Nanobody design against dihydroneopterin triphosphate 2'-epimerase

Target, from unclassified Candidatus Omnitrophota: MTTITIKNLKVKTIIGTNSYERKNKQEIIINIDFTYDDSIASTSDNLKDAVNYKEIENTVKAFCENSQFYLLERLSTSLIDLIMENRVIIETAVQIEKPNALSHSDSVSITKTRKRA

Starting nanobody, numbered sequentially like the target: QVQLVETGGGLVQAGGSLRLSCAASGRAFSKLIMAWFRQAPGTEREFVALIFGKTVSEYADSVKGRFVISRDNDKNMAYLQMNSLKSEDTAIYYCGAVDYYSSGNSFGDEDSAYWGQGTQVTVSS

Co-folded model of the target and the binder:
């Protein structure tokens, strides 16, 4: 088993309930951990035997840039659904950070984890 | 170099249903984000629905619960099932696609997306 981390993926999206948030994209910061069985790829040294993390990064970025969610809960659930469509992935954790959401704090974030049954 | 062709538009009475189809050719269909947008005369092109992957979809508030986007990756088709149609749904409907193999592609940057020619939907009262 191996876990790959995509760290601090920055994307602009429509997120939040305030009227200015519905009209203006915000930068969010996404961290993704995904776990898969690497027993073949770790011995074959063949890219086709590994999970393509560049494709996952591109998928997440494209999805977020085309999304208009109100709640971080809904966005994070949809991202996990999308990543877990790759049946090789056993577990995914997604953290989404909204850096400018609070007046007296640096950020607010949500973390969701899903493990395949 | 993705080509999109919409079909299924037409005239329908309020309360009726219509199913739009979008045939895609060119790049690998399963790697496209597929969407429907619409434009009524004198308005800007408006987001209707988007499908990412097999089941992850997003809808404009004005169509939630009435419209269903879907795709068939084996046939390279995207669909928009439109139910409970209202006169305000009258518009030209455009199929759109974003190929995320190229960086920076989004529907918000219209030049980075592929578009069909559009199909007219007219809802009579």
């Amino acid at each position: 088993m191996t876990t790959i981390t995509i760290k601090n993926l920055k994307v602009k999206t429509i997120i939040g309930t305030n009227s200015y948030e519905r009209k203006n994209k915000q930068e969010i910061i996404i961290n993704i951990d995904f776990t898969y069985d690497d027993s073949i790829a770790s011995t074959s040294d063949n890219l086709k035997d590994a999970v393509n993390y560049k494709e996952i990064e591109n998928t997440v970025k494209a999805f977020c840039e085309n999304s208009q969610f109100y709640l971080l809960e809904r966005l994070s659930t949809s991202l996990i659904d999308l990543i877990m469509e790759n049946r090789v992935i056993i577990e995914t954790a997604v953290q989404i950070e909204k850096p400018n959401a609070l007046s007296h704090s640096d950020s607010v974030s949500i973390t969701k984890t899903r493990k395949r049954a | 170099q993705v080509q999109l062709v919409e079909t299924g538009g037409g005239l329908v009475q309020a309360g009726g249903s219509l199913r739009l189809s979008c045939a895609a050719s060119g790049r690998a269909f399963s790697k496209l984000i597929m969407a429907w947008f619409r434009q009524a005369p004198g308005t800007e092109r408006e987001f209707v629905a988007l499908i990412f992957g097999k089941t992850v979809s997003e809808y404009a508030d004005s169509v939630k619960g009435r419209f269903v986007i879907s795709r068939d990756n084996d046939k390279n088709m995207a669909y928009l099932q439109m139910n409970s149609l209202k006169s305000e749904d009258t518009a030209i409907y455009y199929c759109g696609a974003v190929d995320y193999y190229s960086s920076g592609n989004s529907f918000g940057d219209e030049d980075s997306a592929y578009w069909g020619q559009g199909t007219q939907v007219t809802v009579s009262s």

All structures and binding outcomes here are computational predictions, not measurements.

1. Consider asparagine in place of Lys31 and serine in place of Tyr100 in the binder. Do they raise, lower or preserve binding? Result: They lower predicted binding. In the starting design, Lys31 in CDR1 forms a salt bridge with target Glu55, and Tyr100 in CDR3 rests against target Asn58, Thr59 and Ala62. The mutant cannot be placed reliably, perhaps because it gives up both charge and bulk.

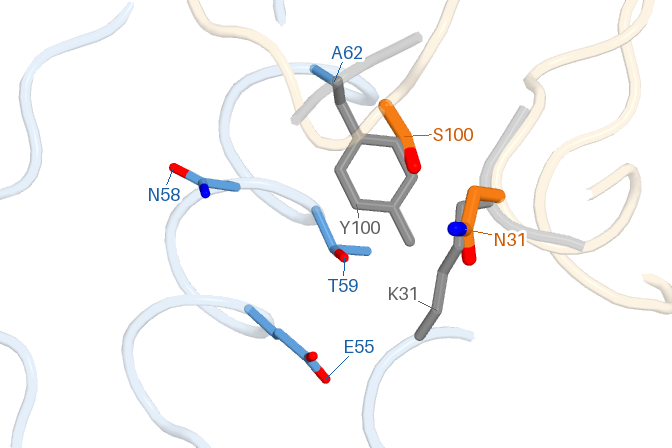
Binder Ser100 and Asn31 near target Glu55, Asn58, Thr59 and Ala62, with old side chains gray, new ones orange and target residues blue. These views use one predicted model apiece and draw its polar contacts as dashes; the discussion ignores those that don't recur across predictions.

2. Would leucine in place of Lys54 and glutamine in place of Glu58, both in CDR2, mature affinity? Result: Yes, predicted affinity matures, making this the running best. Leu54 retains the backbone hydrogen bond to target Glu85. Gln58 keeps glutamate's contacts with the target's Ser67–Phe69 loop and adds a hydrogen bond to Ser67, plausibly because an amide can donate as well as accept. Binder Phe47 also meets target Gln68.

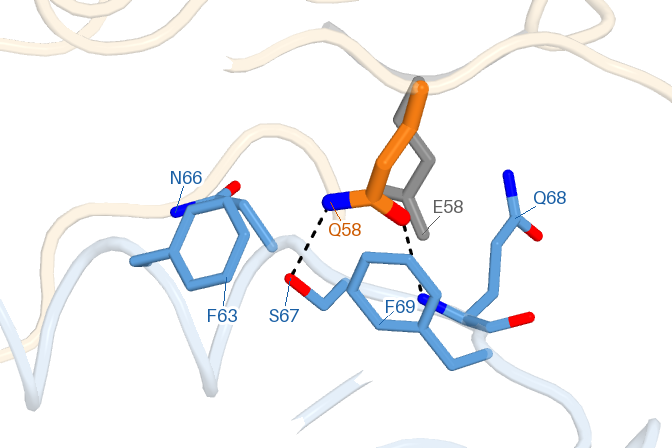
Binder Gln58 beside target Ser67, Gln68 and Phe69.

3. Could isoleucine in place of Tyr100 and arginine in place of Gly104 cost the binder some grip? Result: No, the modelled grip tightens, and both changes carry forward. Ile100 covers the same helical patch as tyrosine, while position 104 still has no lasting contact. Binder Asn105 gains a backbone hydrogen bond to target Asn66, and binder Tyr101 loses its bond to target Glu55. Neither change can be credited alone.

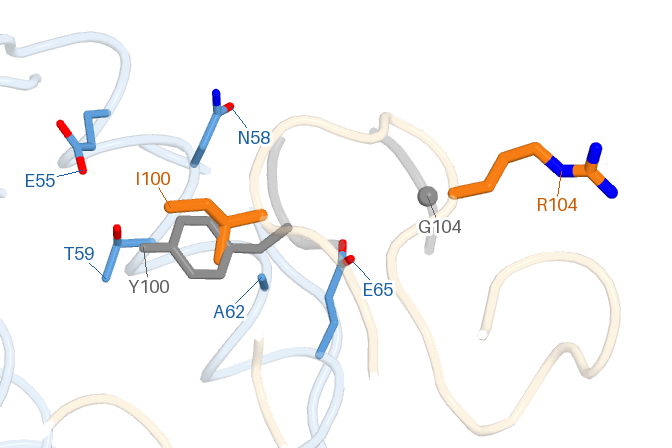
Binder Ile100 and Arg104 with target Asn58, Thr59 and Ala62.

4. Do serine in place of Thr55 and tryptophan in place of Ile100 leave binding intact? Result: No, they impair predicted binding. Binder Ser55 keeps the backbone bond to target Glu85, but Trp100 only grazes the patch that isoleucine covers. The large indole may fit poorly there, although binder Tyr101 regains its bond to target Glu55.

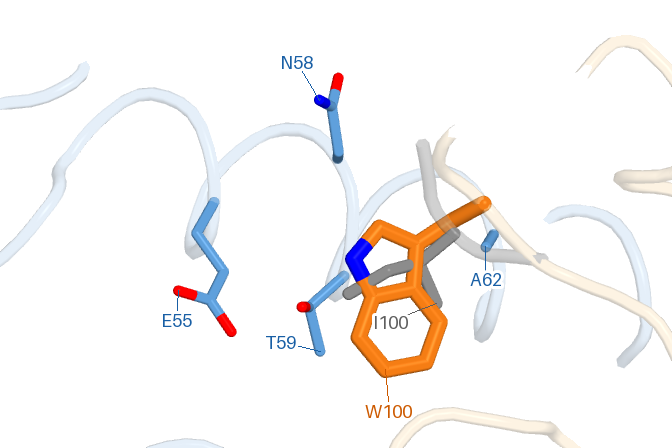
Binder Trp100 near target Asn58, Thr59 and Ala62.

5. Are asparagine in place of Asp99 and alanine in place of Ser103 likely to make the binder stickier? Result: Yes, it is predicted to be stickier and becomes the running best. Neither original CDR3 residue holds the target steadily, and of the replacements only Ala103 brushes it, at Lys61. Packing shifts elsewhere, but the contacts do not explain the gain.

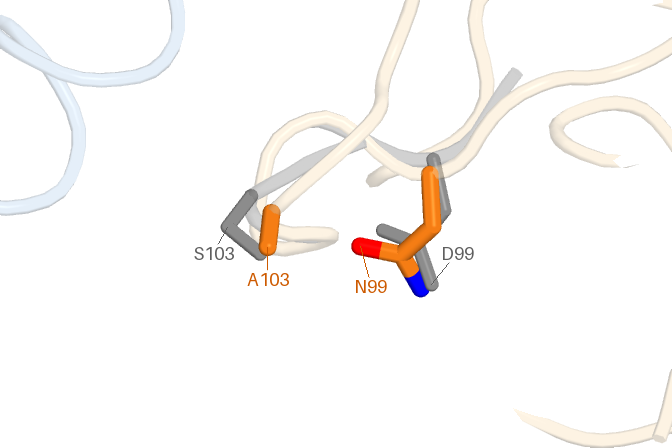
Binder Ala103 and Asn99, with no target residue close enough to draw.

6. Consider serine in place of Gly53 and alanine in place of Ser57. Do they raise, lower or preserve binding? Result: They lower computed binding. Binder Ser53 forms a hydrogen bond to target Glu85, which glycine only skims, but neighboring Leu54 loses its backbone bond to that residue. The exchange may be unfavorable. Position 57 makes no stable contact either way.

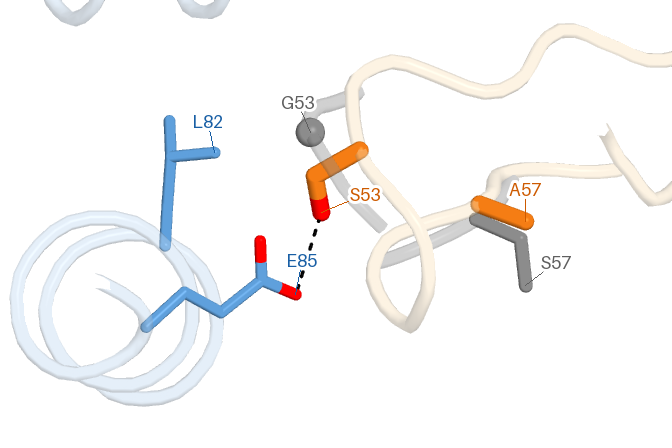
Binder Ser53 and Ala57 with target Leu82 and Glu85.

7. Would tyrosine in place of Asn105 and alanine in place of Ser106 count as affinity-maturing changes? Result: No, predicted affinity erodes. Binder Tyr105 keeps asparagine's contacts with target Ala62 and Asn66, adds packing against Lys61 and Glu65, and hydrogen-bonds to Asn58. Binder position 106 remains at the fringe. The richer contacts leave the decline unexplained.

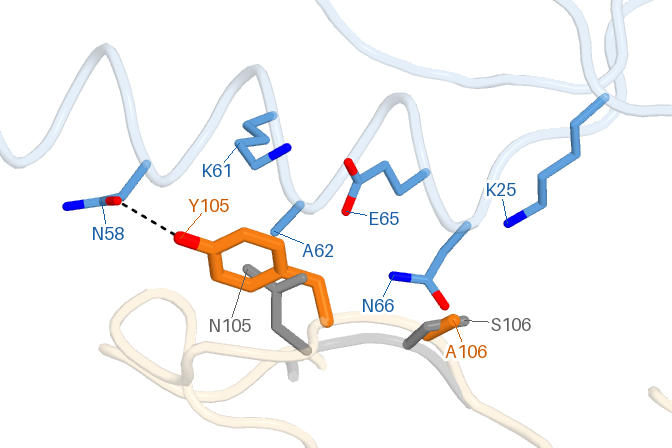
Binder Tyr105 and Ala106 near target Asn58, Lys61, Ala62, Glu65 and Asn66.

8. Could histidine in place of Val98 and asparagine in place of Ser106 cost the binder some grip? Result: Yes, the modelled grip loosens sharply. His98 lacks valine's faint contact with target Asn66, and Asn106 stays peripheral. Binder Ile33 and Ile100 both lose their packing on target Ala62, suggesting that these larger side chains disturb the neighboring loops.

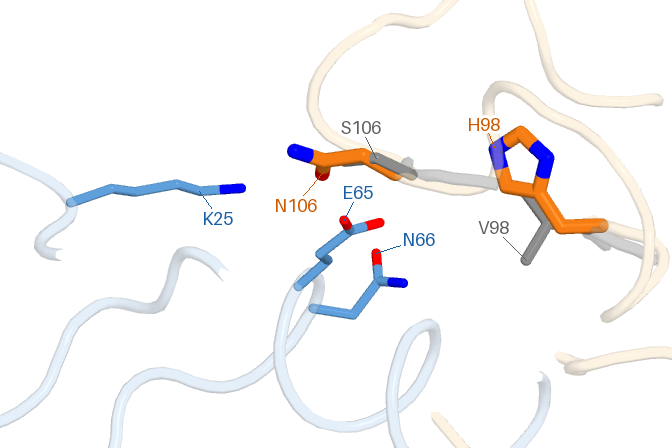
Binder Asn106 and His98 with target Lys25, Glu65 and Asn66.

9. Do leucine in place of Ile100 and tyrosine in place of Phe107 leave binding intact? Result: No, they severely impair predicted binding. In the running best, Ile100 lies against target Thr59 and Ala62, and the Phe107 backbone bonds to target Asn66. The mutant yields no trustworthy binding arrangement. Altered branching, an added hydroxyl or both could be responsible.

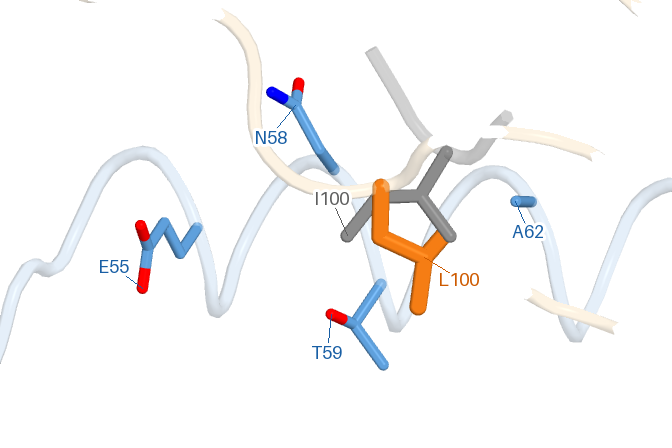
Binder Leu100 near target Asn58, Thr59 and Ala62.

10. Is glycine in place of Ser106 likely to make the binder stickier? Result: No, it is predicted to be less sticky. Serine lightly touches target Lys25, Glu65 and Asn66, whereas glycine reaches only Asn66. With so little contact at stake, serine may instead support the shape of CDR3, which would also fit the declines in the mutants carrying alanine or asparagine here.

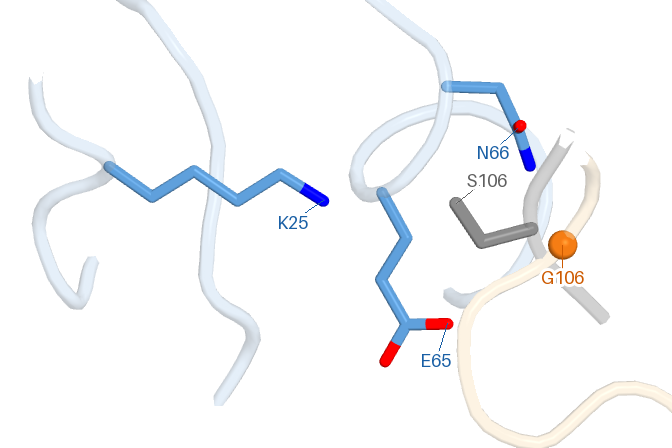
Binder Gly106 near target Lys25, Glu65 and Asn66.

11. Consider glutamine in place of Asp111. Does it raise, lower or preserve binding? Result: It roughly preserves predicted binding, and the running best stands. Neither side chain at this CDR3 position engages the target steadily, so removing the charge appears to matter little.

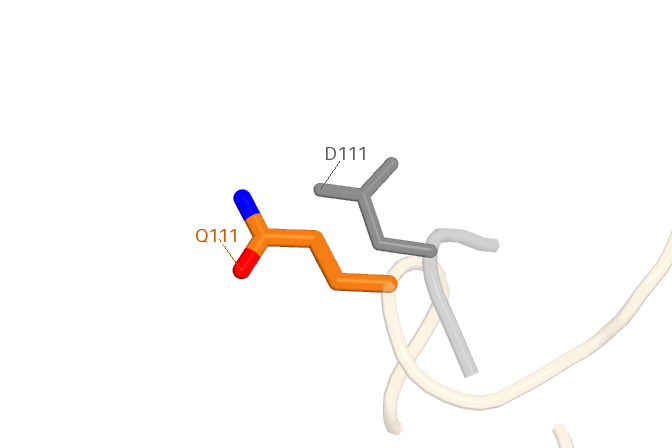
Binder Gln111, with no target residue close enough to draw.

12. Would serine in place of Gly53, on its own, mature affinity? Result: No, computed affinity erodes. Binder Ser53 again bonds to target Glu85 while binder Leu54 loses its backbone bond, and binder Phe52 also parts from target Leu82. Glycine probably permits a CDR2 shape that serine disrupts.

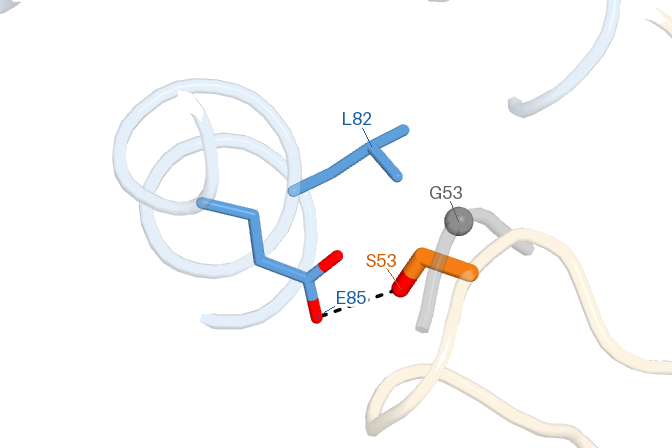
Binder Ser53 beside target Leu82 and Glu85.

13. Could aspartate in place of Ile100 and leucine in place of Tyr101 cost the binder some grip? Result: Yes, the predicted grip loosens greatly. Binder position 100 gives up target Thr59 and Ala62, and position 101 gives up target Glu55, leaving both against target Asn58. A carboxylate probably suits this small, largely nonpolar patch poorly, and leucine lacks tyrosine's reach.

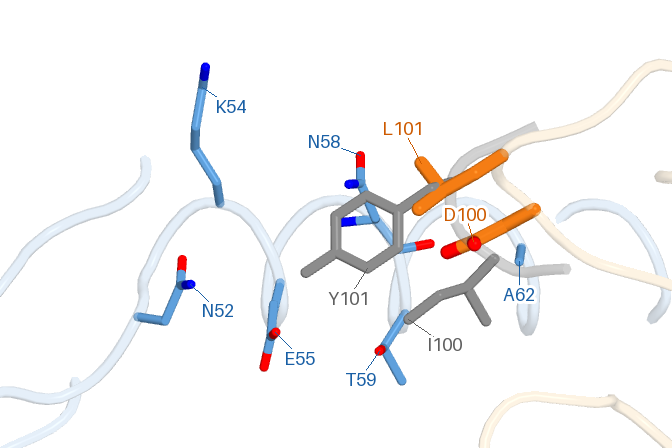
Binder Asp100 and Leu101 near target Glu55, Asn58, Thr59 and Ala62.

14. Do phenylalanine in place of Leu54 and asparagine in place of Thr55 leave binding intact? Result: No, they impair modelled binding. Binder Phe54 meets target Glu85 much as leucine does. Binder Asn55 keeps the backbone bond to Glu85 but lacks threonine's side-chain bond, a plausible source of the loss.

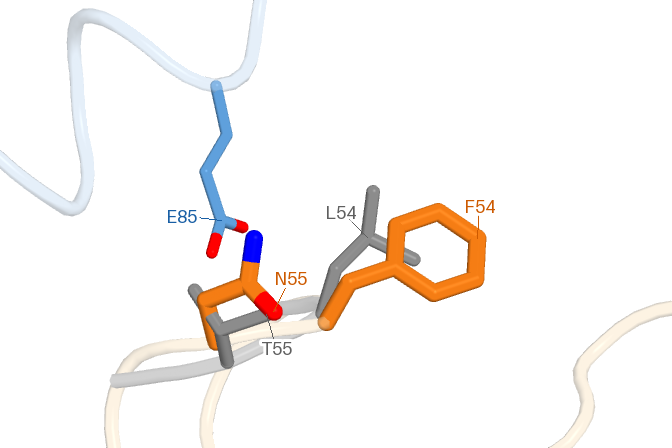
Binder Phe54 and Asn55 beside target Glu85.

15. Are serine in place of Gly53 and phenylalanine in place of Leu54 likely to make the binder stickier? Result: No, it is expected to be less sticky. Ser53 has no lasting contact, and Phe54 only grazes target Glu85, without the backbone bond. Binder Gln58 also loses its bond to target Ser67. Once more, CDR2 appears to sit less well without its glycine.

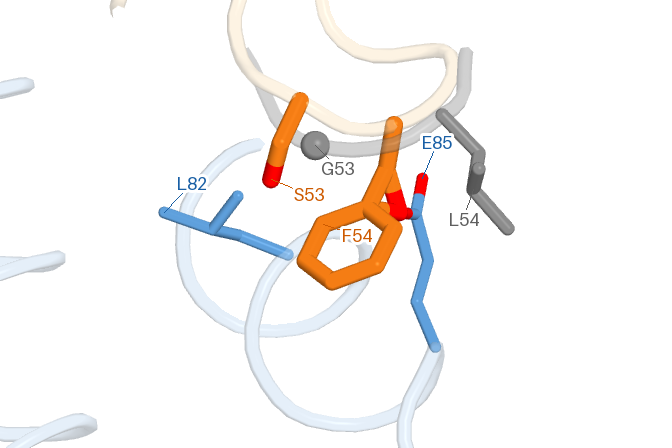
Binder Phe54 and Ser53 near target Leu82 and Glu85.

16. Consider valine in place of Phe52. Does it raise, lower or preserve binding? Result: It raises predicted binding greatly, giving a new running best. Valine keeps the ring's contacts with target Phe63 and Leu82 but releases Asn66. Binder Leu50 and Val56 now pack against target Phe63, and binder Phe107 against target Asn66. The smaller hydrophobic side chain seems to let its neighbors settle closer.

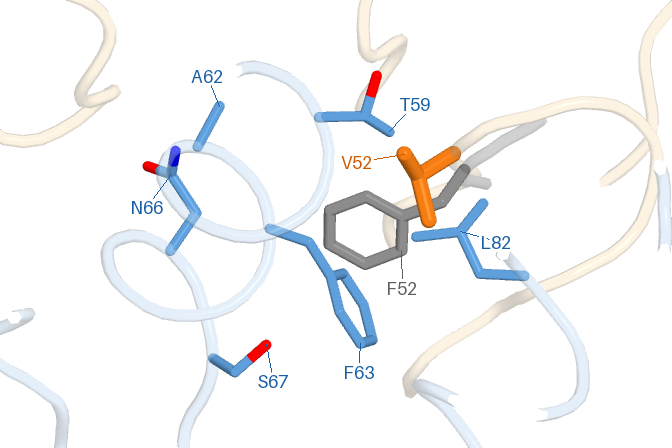
Binder Val52 near target Phe63, Asn66 and Leu82.

17. Would glutamine in place of Lys31 and tryptophan in place of Phe107 mature affinity? Result: No, predicted affinity erodes. Neutral Gln31 loses the salt bridge and packing with target Glu55. Binder Trp107 adds a hydrogen bond to target Asn66, but binder Leu50 loses contact there, and binder Gln58 trades its bond to target Ser67 for one to Gln68. The missing charge pair may outweigh the gains.

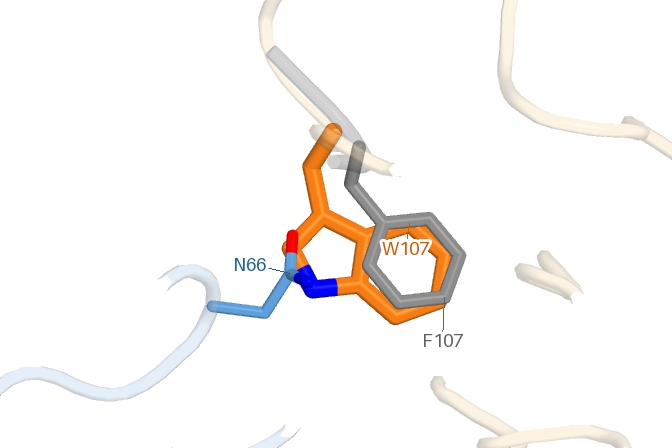
Binder Trp107 beside target Asn66.

18. Could lysine in place of Phe107 cost the binder some grip? Result: Yes, the computed grip loosens markedly. Both the packing and the backbone bond at target Asn66 disappear, and binder Phe47 leaves target Gln68. A flexible, charged chain apparently cannot replace the ring that helps seat this part of CDR3.

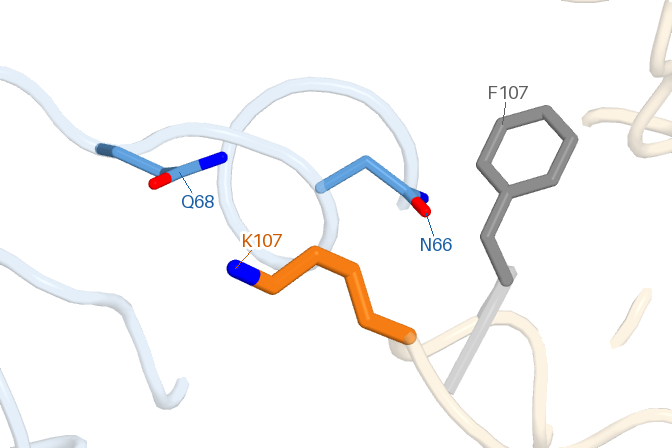
Binder Lys107 with target Asn66 and Gln68.

The best design overall is mutant 16, which is predicted to bind far better than the start and has a confidently modelled interface. It carries Val52, Leu54, Gln58, Asn99, Ile100, Ala103 and Arg104.

Final sequence: QVQLVETGGGLVQAGGSLRLSCAASGRAFSKLIMAWFRQAPGTEREFVALIVGLTVSQYADSVKGRFVISRDNDKNMAYLQMNSLKSEDTAIYYCGAVNIYSARNSFGDEDSAYWGQGTQVTVSS

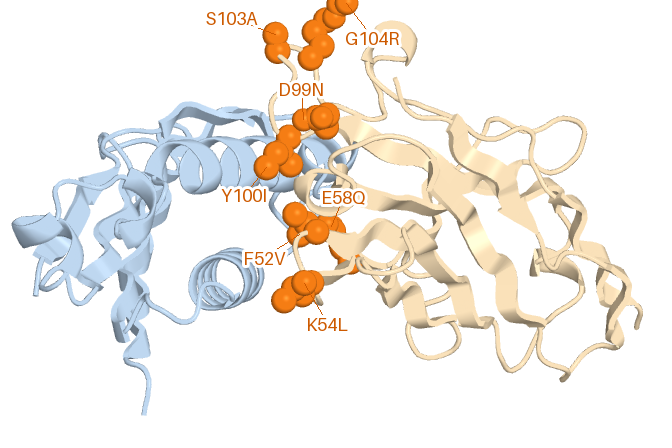
The final complex, with the target pale blue, the binder pale orange and changed side chains as orange spheres.

The predictions favor compact hydrophobic side chains against the target's helices: binder Leu50, Val52 and Val56 around target Phe63 and Leu82, and binder Ile33 and Ile100 at target Ala62. Valine at 52 has the clearest support as a single change. Around this core, they favor binder Lys31 and Tyr101 at target Glu55, Leu54 and the Thr55 hydroxyl at target Glu85, and the Gln58 amide at target Ser67. Target Asn66 takes backbone bonds from binder Asn105 and Phe107, along with packing from the phenyl ring.

In the binder, the predictions argue against serine at 53, glycine at 106 and lysine at 107. Paired changes also caution against removing the charge at 31 or placing serine, tryptophan, leucine or aspartate at 100. An added hydrogen bond is not enough to improve predicted binding, particularly when it displaces an existing one.